# Editing a minibinder against a Rothia AAA family ATPase

The target is an AAA family ATPase from Rothia, possibly a single domain of it.

Target sequence: MITLVTGAPASGKSTYVRYHAKPGDVIIDLDKIKEFARGDEKLAARLRTAFENRMHTLTQDVWVVRTLTNPADRELYIRRHHVARVVELRAPGEILHSRARGRGDSQEVHEVIDRWLDQNPEMGSTPER

Starting minibinder, 63 residues: MKELTLAEAEDLLFRAWSYLMQGNPEKAEALIAEIRRRLPPEEADEYFERLLEIFREEVEKYR

The two are predicted to dock like this:
């Protein structure tokens, strides 16, 4: 079963997976793929494609971590990869920005937070962290 | 020993990455070593060789 964990930067996606994944589950944190690829966009794209193509061959439960700012892209992702469950993590923008500052995140990360909130307006959010 | 295709080597690399995400560098290193032993050098393109180098660097961070 494939679970997508999505949300703005600093929304707690990696922490959520760490506490809920069972031993033997497969964790694919695609938000970190560019950093893992040392900022090489071509390498990151190839690696992301390879992982997403392989995750369907697994018999284990899979946790996929992606921000997916654009809701239409998220819906396409869910359909294309047969995502069985979606976990969307939310927090108020001021909390997200505060966490990003505390982590030393770049201005680019703060811009992604703003775009994520703008494209994913809340309909009755619950504060998390 | 049976030689790997590039596709099979990518599968092993996928598993190695999963072990790194779980904090198990020993199992990840074993898979990387298997790729080096079984993948003919002419099958690895420039990007695959760079991936292998990055994986070795990541494993070394846990030592």
């Amino acid at each position: 079963m494939i679970t997508l964990v999505t949300g703005a930067p600093a929304s707690g996606k990696s922490t959520y997976v760490r506490y809920h994944a069972k031993p033997g589950d497969v964790i694919i944190d695609l938000d970190k793929i560019k950093e893992f690829a040392r900022g090489d966009e071509k390498l990151a794209a190839r690696l992301r494609t390879a992982f997403e193509n392989r995750m369907h061959t697994l018999t284990q439960d899979v946790w996929v971590v992606r921000t997916l700012t654009n809701p239409a892209d998220r819906e396409l992702y869910i359909r294309r990869h047969h995502v069985a469950r979606v976990v969307e993590l939310r927090a108020p923008g001021e909390i997200l920005h505060s966490r990003a500052r505390g982590r030393g995140d770049s201005q680019e990360v703060h811009e992604v937070i703003d775009r994520w909130l703008d494209q994913n307006p809340e309909m009755g959010s619950t504060p998390e962290r | 020993m049976k030689e790997l295709t590039l596709a099979e080597a990518e599968d092993l690399l996928f598993r190695a990455w999963s072990y790194l995400m779980q904090g198990n560098p020993e199992k990840a290193e074993a898979l990387i070593a298997e790729i080096r032993r079984r993948l003919p050098p002419e099958e690895a393109d420039e990007y695959f060789e760079r991936l292998l180098e990055i994986f070795r660097e990541e494993v070394e961070k846990y030592r």

The target's site combines a hydrophobic strand (V26, I27, I28) with helical residues such as F36, L43, L47 and F51, and includes the positively charged R38, R46 and R54. The binder meets it mainly through helices 1 and 3.

Each round edits the template, the best binder so far. All structures and binding changes are computational predictions, unconfirmed by measurement.

## Round 1

L to N at position 51, in helix 3, is predicted to destabilize the complex. The leucine rests against target L43 and L47, a greasy patch that probably suits a polar amide poorly. The variant has no reliable pose, so its contacts are unknown. The template stays.

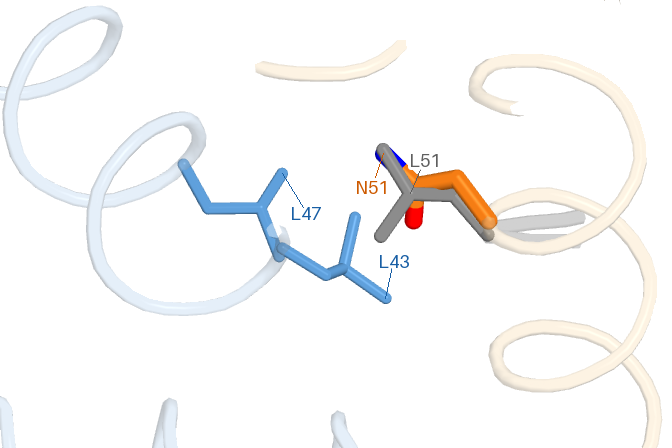
L (gray) to N (orange) at binder position 51, with target L43 and L47 in blue. Each close-up shows one of several predicted models, with close polar atoms joined by dashes; the text follows the consensus of the predictions, so the two can differ.

## Round 2

L to V at position 13, F to Y at 14 and F to I at 55 are together computed to be unfavorable. In the template, L13 grazes target F51, F14 covers a broad patch including target I28 and M55, and F55 meets target F36. The variant cannot be placed confidently, and no single edit can be blamed. None is kept.

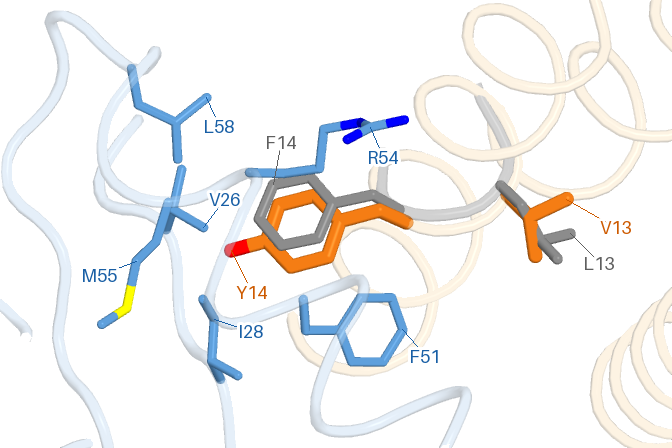
F to Y at 14 and L to V at 13, overlaid on the template's pose, with target V26, I28, F51, R54, M55 and L58.

## Round 3

A to T at position 7 and E to D at 58 leave predicted binding about unchanged. Binder residue 7 loses its backbone hydrogen bond to target R54. The shorter D58 no longer reaches target F36 but retains the salt bridge to R38. These losses appear tolerable, though the template stands.

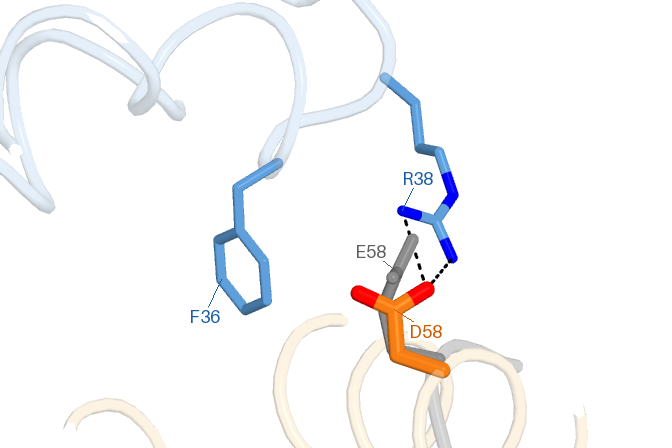
E to D at 58, with target F36 and R38.

## Round 4

L to H at position 51 is predicted to diminish binding. No trustworthy pose emerges. In this template, a polar ring may be a poor substitute for leucine against target L43 and L47, and the edit is dropped.

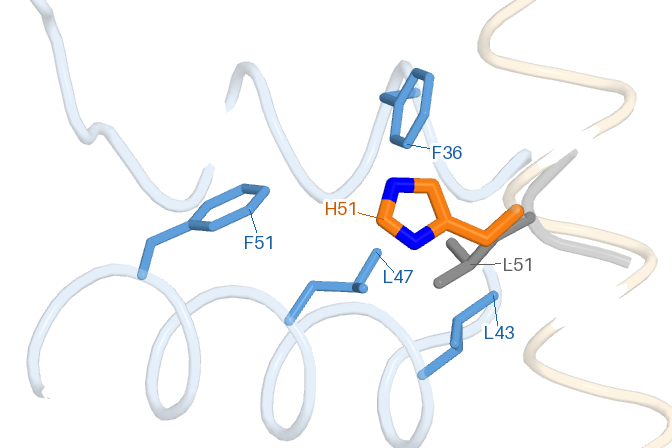
L to H at 51, with target F36, L43, L47 and F51.

## Round 5

With L to S at position 20, L to K at 51 and F to Y at 55, the modelled interface deteriorates. All three add polarity near hydrophobic target residues: F36 for positions 20 and 55, L43 and L47 for position 51. That is a plausible cost, but the variant's placement is uncertain. The template is retained.

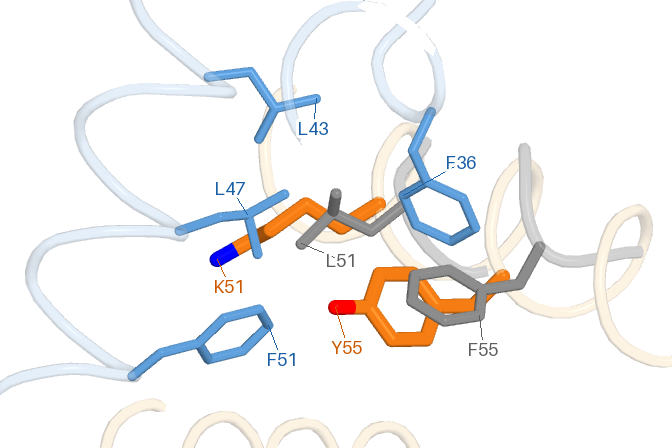
L to K at 51 and F to Y at 55, with target F36, L43, L47 and F51.

## Round 6

F to L at position 14, L to H at 51 and F to E at 55 are computed to be roughly neutral. L14 keeps much of phenylalanine's patch but loses target V26 and M55. H51 holds target L47 without L43, and E55 lets go of target F36.

Histidine alone is unfavorable in round 4, so the accompanying edits seem to compensate, although the contacts do not show how. The template is unchanged.

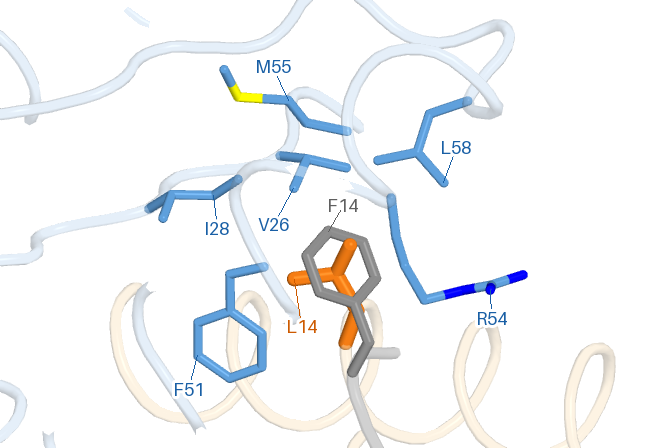
F to L at 14, with target V26, I28, F51, R54, M55 and L58.

## Round 7

M to D at position 21, in helix 1, is predicted to boost binding. Methionine lies against target I27 and D29, whereas aspartate only brushes I27, and binder R50 loses its salt bridge to target D40. These contacts do not explain the gain. D21 enters the template.

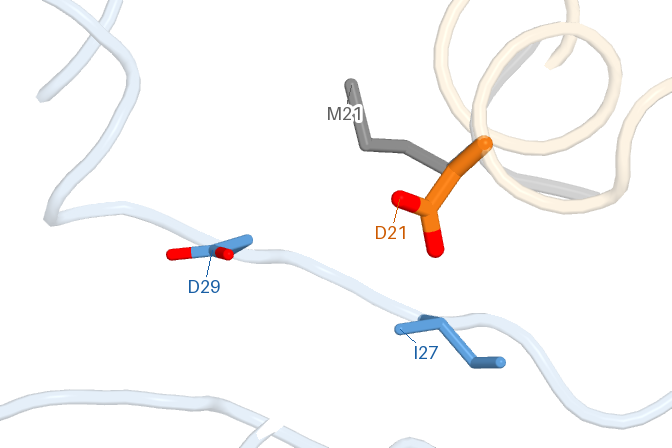
M to D at 21, with target I27 and D29.

## Round 8

F to M at position 55, in helix 3, is computed to be unfavorable. The phenylalanine sits against target F36, and a flexible methionine may not reproduce that fit between rings. No dependable pose is available to check this. F55 stays.

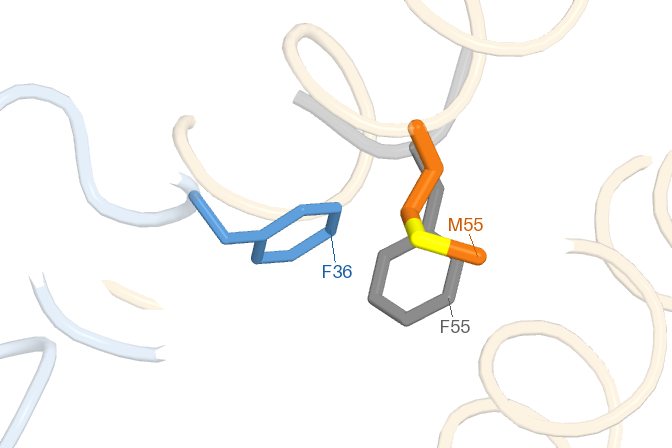
F to M at 55, with target F36.

## Round 9

A to E at position 7 makes little difference to predicted binding. Alanine scarcely reaches target R54 in this template, while glutamate leans on it without forming a salt bridge. Binder W17 also picks up target K32. Added contact need not mean a better design, and the edit is not carried forward.

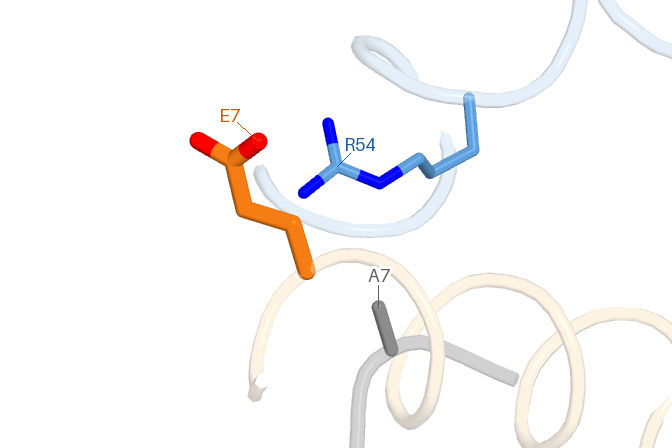
A to E at 7, with target R54.

## Round 10

E to F at position 58 is predicted to destabilize the complex. The glutamate touches target F36 and pairs with R38. Phenylalanine removes the charge and adds bulk, either of which could matter, but the variant has no reliable pose. E58 remains.

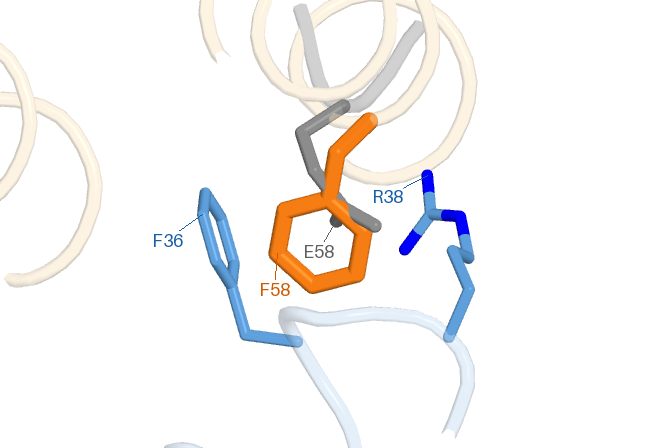
E to F at 58, overlaid on the template's pose, with target F36 and R38.

## Round 11

With S to L at position 18, in helix 1, the modelled interface improves greatly. Serine only skims target V26, whereas leucine nestles against both V26 and L58, probably burying more nonpolar surface. Binder L20 also settles onto target F36. This variant becomes the template.

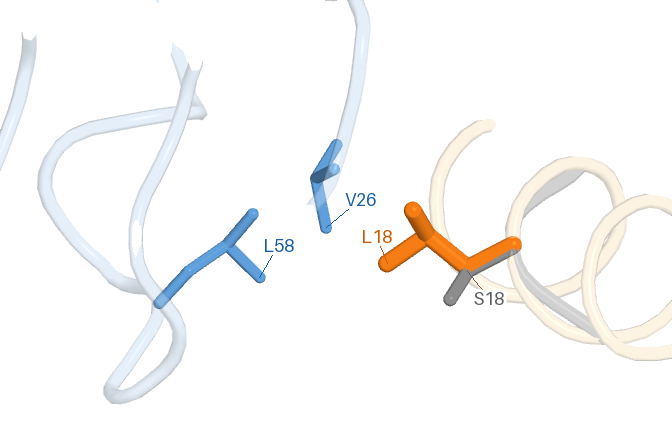
S to L at 18, with the old binder overlaid on the new pose, beside target V26 and L58.

## Round 12

F to L at position 14, L to S at 18 and L to F at 51 are together predicted to stabilize the complex. L14 keeps target F51, R54, M55 and L58. S18 gives up leucine's packing, while binder F51 adds target R46 to L43 and L47.

Elsewhere, binder D11 gains a hydrogen bond to target T57, W17 gains one to the backbone of target I27, and L13 meets target F51, although E10 loses its salt bridge to target R54. Helix 1 may be seated differently, offsetting the loss of L18. All three edits are kept, with no way to apportion credit.

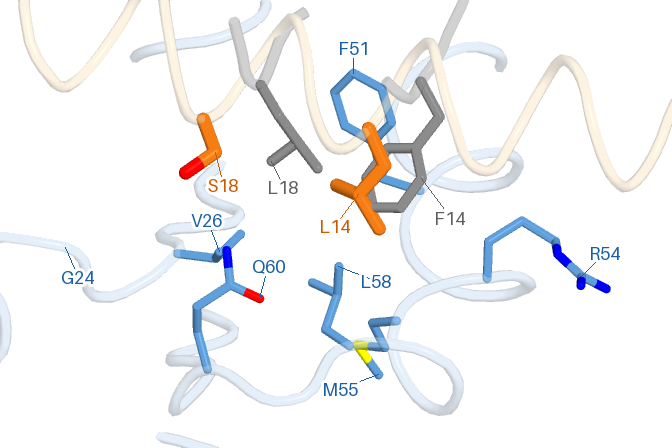
F to L at 14 and L to S at 18, with target G24, V26, F51, R54, M55, L58 and Q60.

## Round 13

W to F at position 17, in helix 1, is predicted to diminish binding. Both rings contact target I33, F36 and F51, but phenylalanine has no ring NH, and the hydrogen bond to the backbone of target I27 disappears. That loss may contribute, as may the broken salt bridge between binder R50 and target D40. W17 stays.

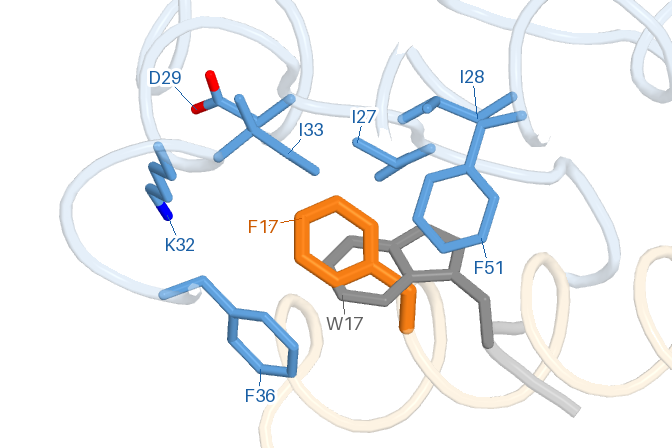
W to F at 17, with target I27, I28, D29, K32, I33, F36 and F51.

## Round 14

Y to D at position 47, R to Y at 50 and E to P at 58 are computed to be strongly unfavorable. D47 gains a salt bridge to target R46 but leaves L43, Y50 cannot form arginine's bridge to target D40, and P58 loses target F36. Proline may also distort helix 3. The effects cannot be separated, and the template holds.

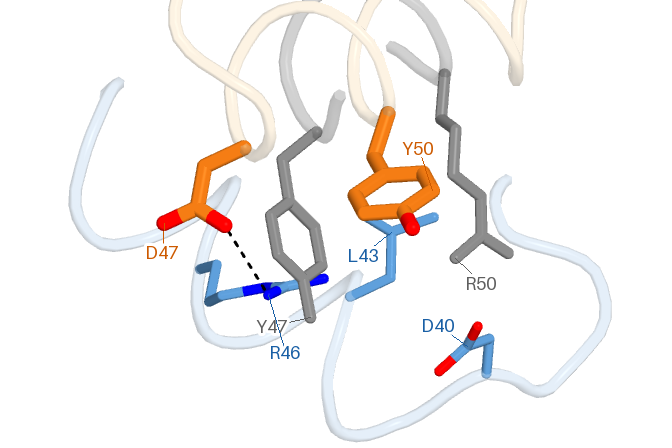
Y to D at 47 and R to Y at 50, with target D40, L43 and R46.

## Round 15

D to T at position 11 and F to L at 51 are computed to be favorable. Aspartate's salt bridge to target R54 and hydrogen bond to T57 give way to a threonine hydrogen bond with R54. L51 keeps the same partners as phenylalanine. Binder E10 now pairs with target R46, A7 presses on target R54 and L14 reaches target I28, suggesting a better fit along helix 1 despite some losses near its far end. Both edits join the template.

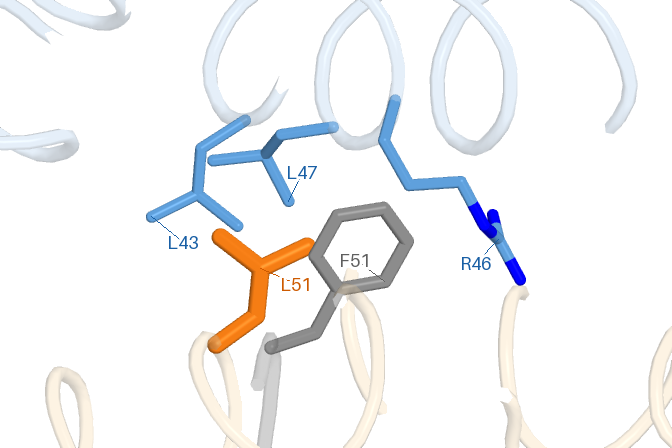
F to L at binder position 51, with target L43, R46 and L47.

## Round 16

F to M at position 55, now on the updated template, is predicted to diminish binding sharply. Methionine still touches target F36, but binder A7 and T11 lose their hydrogen bonds to target R54, as does W17 to target I27. The ring may therefore help position the whole binder. F55 is retained.

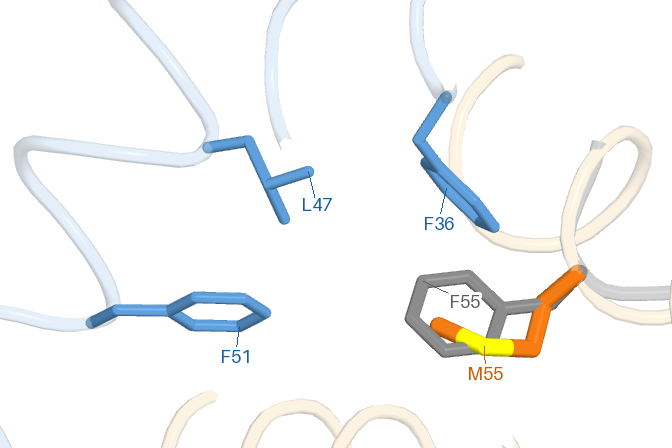
F to M at 55, with target F36, L47 and F51.

## Round 17

After E to R at position 10 and I to L at 54, the modelled interface deteriorates markedly. R10 loses the salt bridge to target R46 and the contact with R54, and may be repelled by both arginines. L54 keeps target F36 but trades R38 for A37 and L43. Either edit could contribute, and neither is kept.

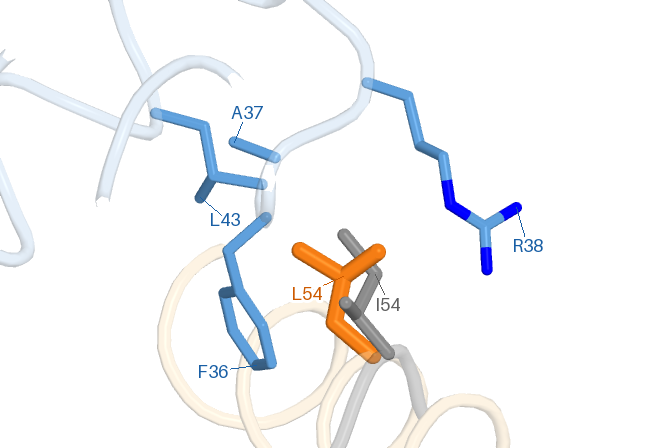
I to L at 54, with target F36, A37, R38 and L43.

## The final design

The best design comes from round 15 and is predicted to bind far better than the start. Its net edits are D to T at position 11, F to L at 14 and M to D at 21.

Final sequence: MKELTLAEAETLLLRAWSYLDQGNPEKAEALIAEIRRRLPPEEADEYFERLLEIFREEVEKYR

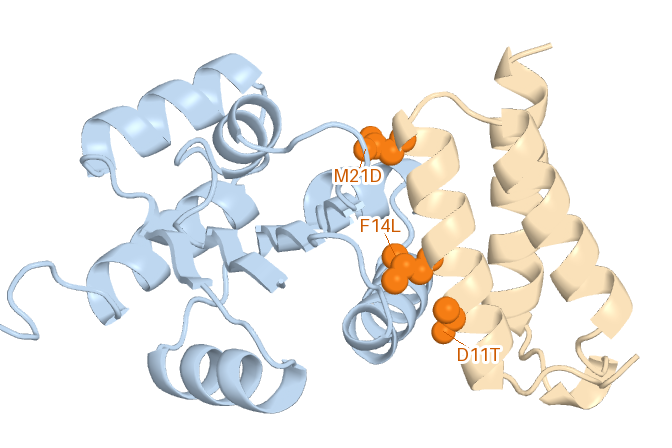
The final complex, with the target pale blue, the binder pale orange and side chains that differ from the start as orange spheres.

## What this target wants

The predictions favor a hydrophobic center on the binder: tryptophan at 17 for packing and a hydrogen bond to the target's strand, phenylalanine at 55 against target F36, and leucine or phenylalanine at 51 against target L43 and L47. Leucine at 14 covers the patch around target F51 and M55 in the best designs, though it is never tested alone. Leucine at 18 is strongly favorable alongside binder F14, yet later templates do without it.

Around this center, the favored design is polar. Binder E10 and E58 face target R46 and R38, T11 hydrogen-bonds to target R54, and aspartate is preferred to methionine at 21 for reasons that remain unclear.

The predictions argue against phenylalanine at 17 or 58, methionine at 55 and polar residues at 51, although accompanying edits can mask histidine's cost there. Arginine at 10 and proline at 58 also look risky, on the weaker evidence of combined edits.